The target is coiled-coil-helix-coiled-coil-helix domain-containing protein 7, and the binder is a nanobody. The site is largely helical and mixes charged, polar and hydrophobic side chains. All structures and effects described here are computed, and none comes from an experiment.

Target sequence: MKNTDAARMNPCLKEQEQTYKCFHKNNFDKEACQLHIENYKSCKSFWNFVKSERMRKGIRPALPPVEEREQIKQEYMSRFSTS

Starting nanobody: EVQLVESGGGLVQPGGSLRLSCAASGRTSTITLMAWYRQAPGKGRELVAGILIRGGTPYADSVKGRFTISRDNAKNTLYLQMNSLRPEDTAVYYCVAMALKLGYSGYSSDDDNNYWGQGTLVTVSS

Computed backbone of the complex, before any changes:
């Protein structure tokens, strides 16, 4: 139950868990896990960009519901990459 | 999901150059970074260079100034220009892409958000 709620509230839960898994496997070596760390940072930045754009446009909720996130990723990723 | 196909490997003399390509296909709109890893015989995989969706390009110290990573977003193709090649650059080079997860709540620890190509061999030898 709580893990399902965490996924709804944290669109980067999987990326965070992949980073944690890498640290656990590699004795918390940041250099060994650099790409996972960067992917997690990119995930957070992307969804913050999405939330900011939706707030600016008055769209509620600012964080899209889970079922819309695939389409939102496709719509917003190119804008994010050039922003 | 995402398929990666490397090309451009081969045999080259020390001091020579090669350009590796990695064509990405499938659900590429969620990719947040791409990278080249290499694995020399008897060694682990090591990061060579990466390119982040917003432009950052980290390089391994051993290749700085000799290798250049770039990406053609229109073609979904990642490149690695390798100049001043040395015998120690001999390895299988792998293209890697990492993506945002698709947002499913029913995940497992075995679900992967990174994708690997099959590798292309670069041999630097006289």
């Amino acid at each position: 139950m709580k893990n399902t709620d965490a996924a709804r509230m944290n669109p980067c839960l999987k990326e965070q868990e992949q980073t944690y898994k890498c640290f656990h496997k590699n004795n918390f070596d940041k250099e060994a896990c650099q790409l996972h760390i960067e992917n997690y940072k990119s995930c957070k930045s992307f969804w913050n960009f999405v939330k900011s754009e939706r707030m600016r446009k008055g769209i509620r909720p600012a964080l899209p519901p889970v079922e819309e996130r695939e389409q939102i990723k496709q719509e917003y990723m190119s804008r994010f990459s050039t922003s | 999901e995402v398929q990666l196909v490397e090309s451009g490997g081969g045999l080259v003399q020390p001091g020579g150059s090669l350009r590796l390509s990695c064509a990405a296909s499938g659900r590429t709109s969620t990719i947040t970074l791409m990278a080249w890893y290499r694995q020399a015989p008897g060694k682990g995989r090591e990061l060579v260079a990466g390119i982040l969706i917003r432009g950052g390009t980290p390089y391994a110290d051993s290749v700085k100034g000799r290798f250049t990573i770039s990406r053609d977003n229109a073609k979904n193709t990642l490149y690695l220009q390798m100049n001043s090649l040395r015998p120690e650059d001999t390895a299988v080079y792998y293209c890697v892409a990492m993506a945002l997860k698709l947002g499913y709540s029913g995940y497992s620890s075995d679900d992967d958000n990174n994708y690997w190509g099959q590798g292309t061999l670069v041999t630097v030898s006289s």

Numbering runs sequentially along each chain, without an antibody scheme. Each variant is built on, and compared with, the baseline: the best design up to that point.

Mutating proline 58 to phenylalanine in CDR2 is predicted to boost binding. The proline only grazes target Gln34, whereas the phenylalanine rests against both Gln34 and Glu38. Its ring probably covers the carbon stems of these polar side chains. Some contacts disappear elsewhere, including that of binder Leu47 with target Leu35, but Phe58 joins the baseline.

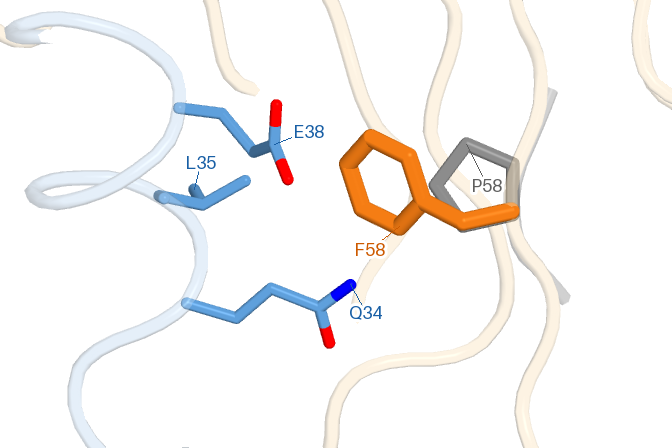
Proline 58 (gray) to phenylalanine (orange), with target Gln34, Leu35 and Glu38 in blue. In every panel, a dashed line is a polar contact in that particular model; some don't hold up in repeat predictions, and the text doesn't count them.

Changing phenylalanine 58 to valine gives a variant that underperforms in silico. Valine still meets target Gln34, and binder Leu47 regains target Leu35, but position 58 no longer reaches Glu38. Of the residues tried here, only phenylalanine seems large enough to span this turn of the helix, and it stays.

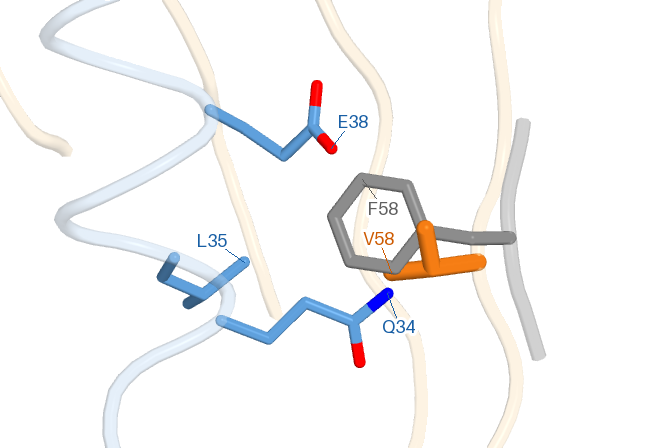
Phenylalanine 58 to valine, beside target Gln34, Leu35 and Glu38.

In CDR3, leucine 100 to valine is predicted to diminish binding sharply. The leucine nestles among target Cys43, Phe46, Lys73 and Met77, while valine merely skims Glu15, Cys43 and Lys73. Hydrogen bonds from binder Thr32 to target Asn39 and from the binder Lys101 backbone to target Lys73 also go. Valine is hydrophobic too, but apparently too short to fill this space. Leu100 is kept.

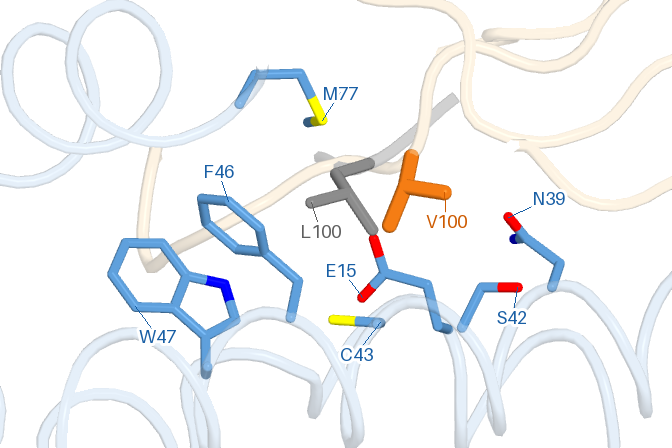
Leucine 100 to valine, among target residues including Cys43, Phe46, Trp47 and Met77.

Serine 29 to threonine in CDR1 leaves predicted binding about the same. Serine brushes target Gln74 and Met77, and threonine brushes only Met77, so the added methyl group seems to find little to hold. The baseline stands.

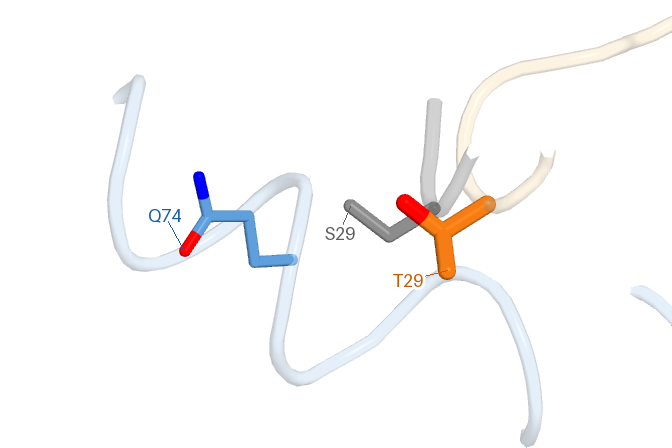
Serine 29 to threonine, near target Gln74.

With serine 105 to aspartate in CDR3, the design performs on a par with the baseline in silico. Faint contacts with target Lys2 and Ala7 give way to an equally faint one with Lys14. The new charge forms no salt bridge, which may be why it adds nothing, and it is not adopted.

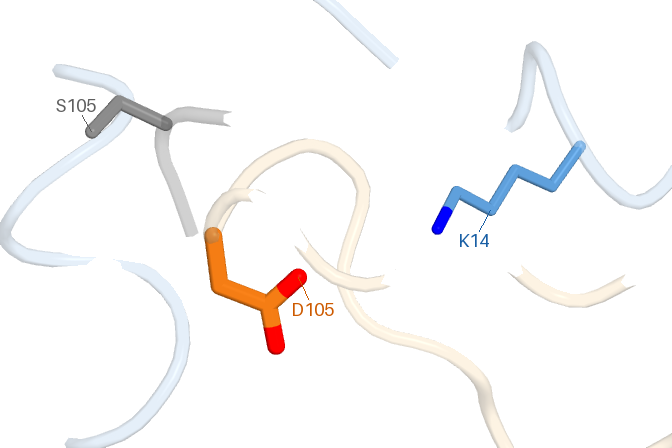
Serine 105 to aspartate near target Lys14, with the old binder overlaid on the new pose.

Tyrosine 104 to lysine, also in CDR3, makes little difference to predicted binding. The tyrosine lies against target Lys2, while the lysine has no lasting partner. Nearby, binder Leu102 gains contact with target Trp47, and binder Lys101 lets go of target Lys14 and Glu15. Such gains and losses may cancel out. Tyr104 remains.

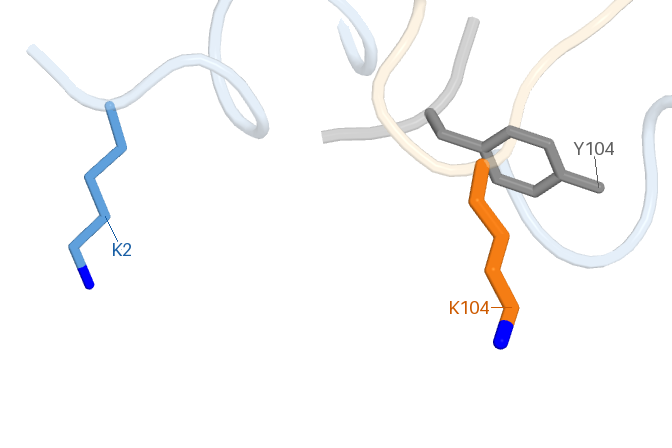
Tyrosine 104 to lysine, with target Lys2.

A variant combining arginine 54 to asparagine in CDR2 with alanine 99 to leucine in CDR3 underperforms in silico. The arginine leans on target Phe80 and hydrogen bonds to Ser83, whereas asparagine hardly reaches Phe80. At position 99, a backbone hydrogen bond to target Asn39 is replaced by glancing contacts with Glu15 and Asn39. Either loss could be responsible, and neither mutation is carried forward.

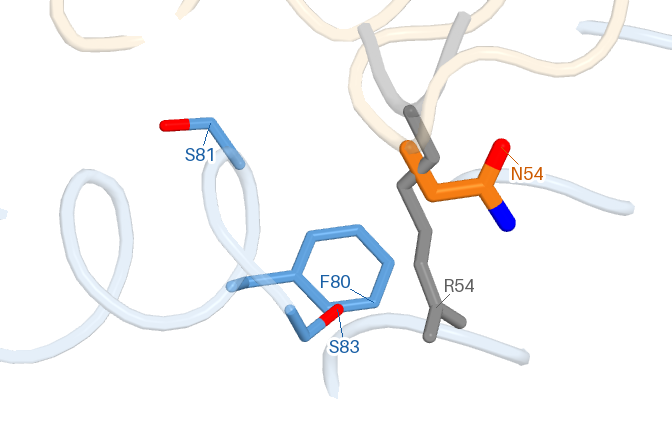
Arginine 54 to asparagine, with target Phe80, Ser81 and Ser83.

Together, serine 29 to leucine in CDR1 and serine 108 to glutamine in CDR3 are predicted to diminish binding. Both serines touch the target lightly, and neither replacement keeps a steady contact. The nanobody also shifts, so that its Leu100 loses target Phe46 and Lys73 and its Ile53 loses target Ser81. This disturbed packing is a plausible cause, though it cannot be assigned to either mutation alone. Both serines stay.

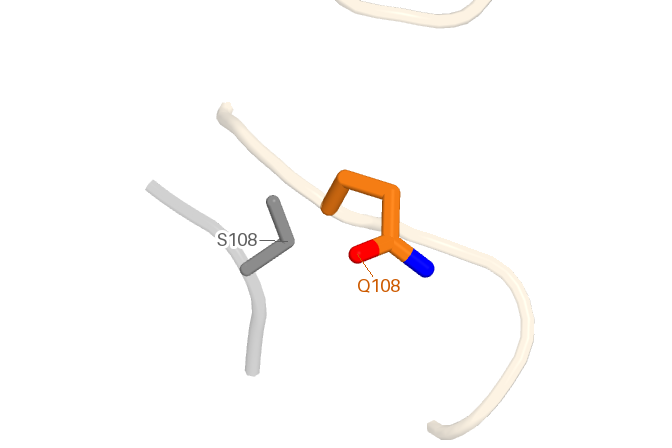
Serine 108 to glutamine, with the old binder overlaid on the new pose and no target residue near enough to draw.

The tyrosine 104 to aspartate variant underperforms in silico and is set aside. Packing against target Lys2 is replaced by a marginal contact with Ala7. Lysine at this position gives up the same packing without a predicted penalty, so the contacts alone do not explain the result.

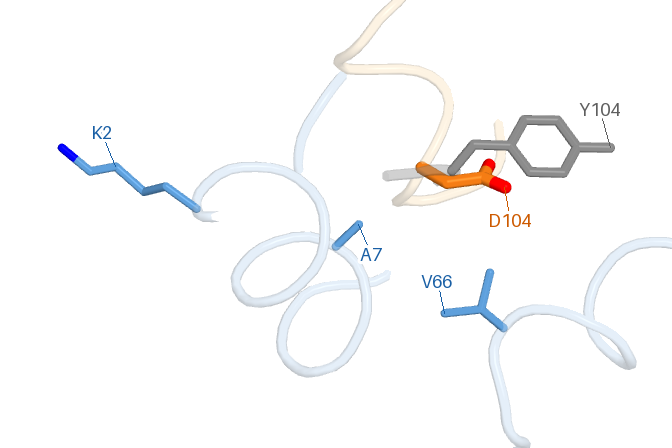
Tyrosine 104 to aspartate, with target Lys2, Ala7 and Val66.

Predicted binding holds steady on mutating serine 105 to glycine. Slight contacts with target Lys2 and Ala7 become slight contacts with Ala7 and Lys14, suggesting that the serine hydroxyl contributes little. The baseline is unchanged.

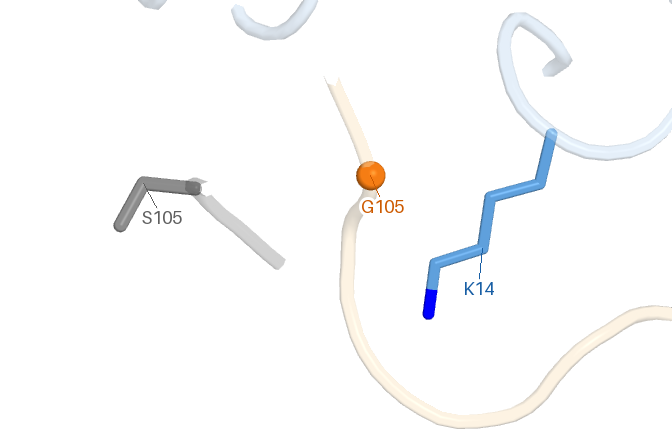
Serine 105 to glycine near target Lys14, with the old binder superimposed on the new pose.

Threonine 30 to aspartate in CDR1 outperforms the baseline in silico. Where threonine only skirts target Lys73 and Met77, aspartate makes a salt bridge with Lys73. That pairing appears to outweigh both the nearby negative charge of target Glu70 and the loss of the hydrogen bond between the binder Lys101 backbone and Lys73. Asp30 is carried forward.

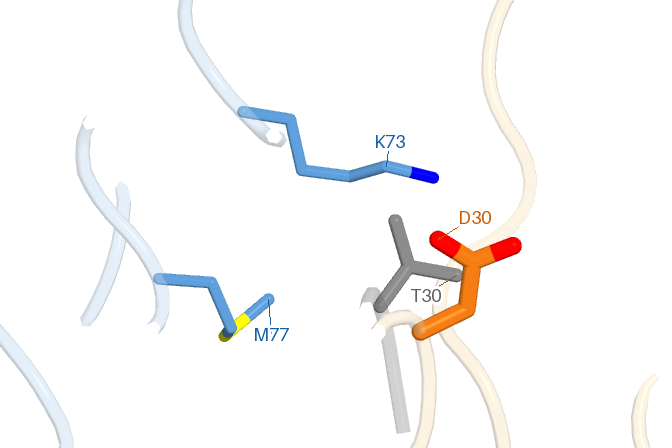
Threonine 30 to aspartate, with target Lys73 and Met77.

Mutating serine 108 to glutamate is about neutral in silico. The serine sits at the fringe of target Gln18 and Lys21, and the glutamate settles on no target residue. A lysine in the neighborhood does not guarantee a salt bridge. Ser108 is retained.

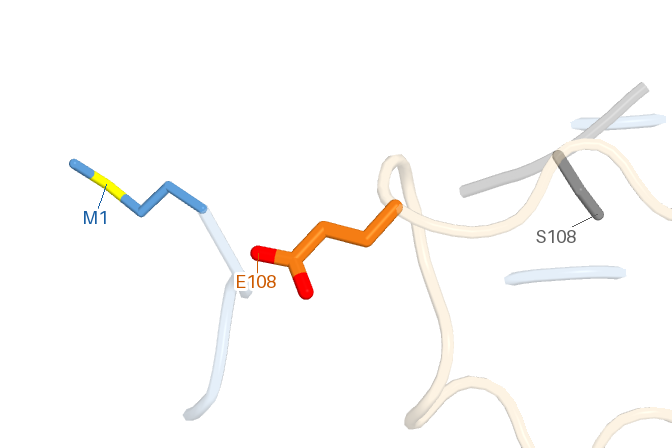
Serine 108 to glutamate with target Met1, the old binder laid over the new pose.

Asparagine 114 to glutamate in CDR3 is predicted to boost binding. A weak contact with target His36 becomes a hydrogen bond, plausibly because glutamate reaches farther and is a good acceptor. The surrounding changes may also matter: the binder Asp110 backbone bonds to target Gln18 and binder Asn113 meets target Lys14, while binder Thr32 trades target Asn39 and Ser42 for Met77. Glu114 enters the baseline.

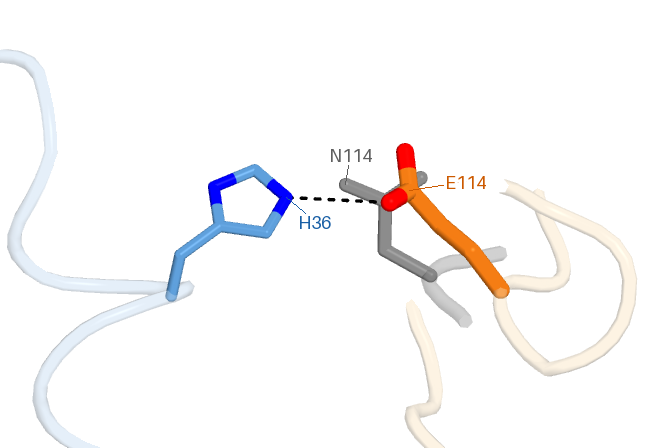
Asparagine 114 to glutamate, with target His36.

Next door, asparagine 113 to glutamate is predicted to diminish binding. The asparagine lies along target Lys14 and hydrogen bonds to Gln18. Glutamate does neither, and places its negative charge near target Glu15. Repulsion may unsettle this part of the loop, since binder Ser109 loses its backbone bond to target Lys14 and binder Asp110 loses its links to target Gln18 and Lys21. Asn113 stays.

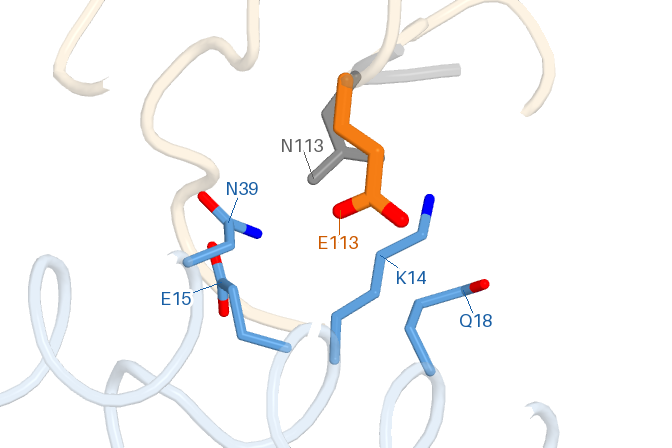
Asparagine 113 to glutamate, with target Lys14, Glu15, Gln18 and Asn39.

Serine 105 to threonine roughly matches the baseline in silico and is not taken up. Neither residue has a persistent target contact here, which fits the tolerance of this position for aspartate and glycine.

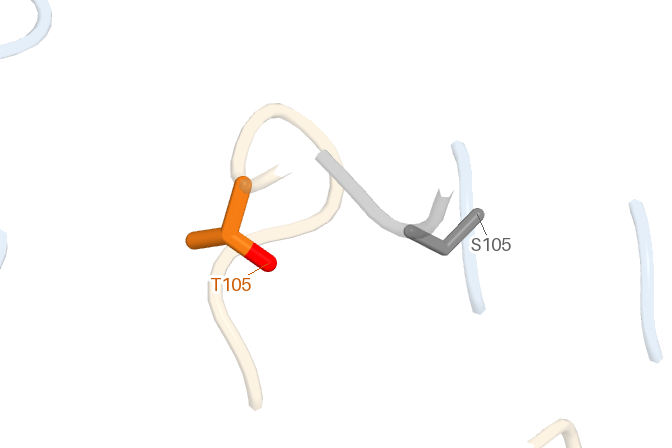
Serine 105 to threonine, with the old binder overlaid on the new pose and no target residue within drawing range.

Pairing threonine 32 to leucine in CDR1 with glycine 103 to glutamate in CDR3 yields a variant that outperforms the baseline in silico. Leucine keeps the threonine's contact with target Met77 and extends to Ser42 and Cys43, on the patch that binder Leu100 also occupies. At position 103, a passing contact with target Pro11 gives way to a salt bridge with Lys14. Fuller packing and charge pairing could each help, but their shares cannot be separated. Both mutations are kept.

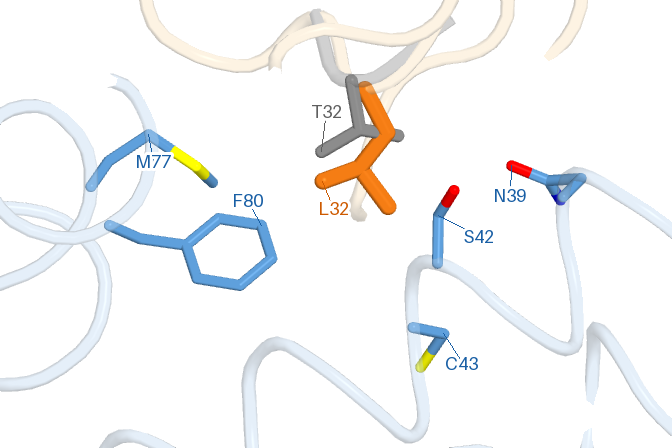
Threonine 32 to leucine, with target Asn39, Ser42, Cys43, Met77 and Phe80.

On this baseline, serine 29 to threonine again has no appreciable effect on predicted binding. Either residue just grazes target Met77, and the serine is left in place.

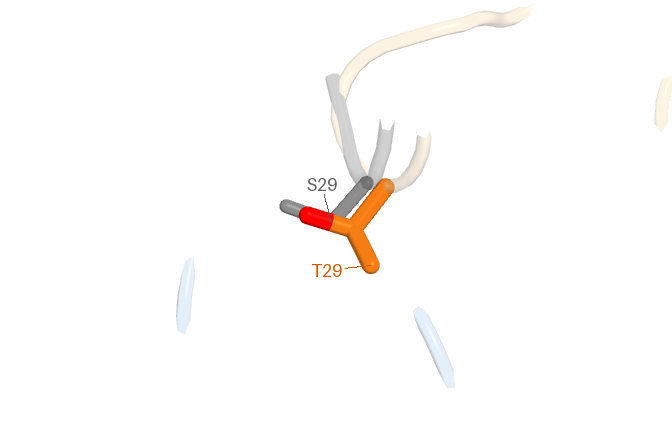
Serine 29 to threonine, with no target residue close enough to show.

The best design overall carries threonine 30 to aspartate, threonine 32 to leucine, proline 58 to phenylalanine, glycine 103 to glutamate and asparagine 114 to glutamate. It outperforms the starting nanobody in silico by a wide margin, and its interface is predicted with confidence.

Final sequence: EVQLVESGGGLVQPGGSLRLSCAASGRTSDILLMAWYRQAPGKGRELVAGILIRGGTFYADSVKGRFTISRDNAKNTLYLQMNSLRPEDTAVYYCVAMALKLEYSGYSSDDDNEYWGQGTLVTVSS

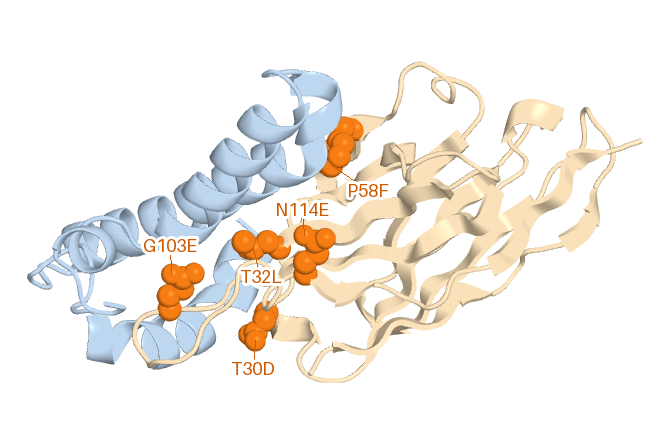
The final complex, with the target in pale blue, the binder in pale orange and the side chains that differ from the start as orange spheres.

Against this target, the predictions favor a binder that fills the hydrophobic patch around target Cys43, Phe46 and Met77. Leucine at binder position 100 has the clearest support, and Leu32 packs beside it, though that residue is tested only together with Glu103. A large aromatic side chain at position 58 is favored for spanning target Gln34 and Glu38. In the model, binder Ile53 and Arg54 cover the region of target Phe80, while binder Leu33, Tyr37 and Met98 line the target helix bearing Leu35 and Asn39.

Around this packing, the predictions favor acidic residues that have a definite partner: binder Asp30 with target Lys73, possibly binder Glu103 with target Lys14, and binder Glu114 with target His36, although that hydrogen bond does not persist in the final model. Position 113, close to target Glu15, does better with a neutral amide. The changes to avoid are smaller side chains at binder positions 58 and 100, aspartate at 104 and glutamate at 113, while the small substitutions tried at 29 and 105 offer no predicted gain.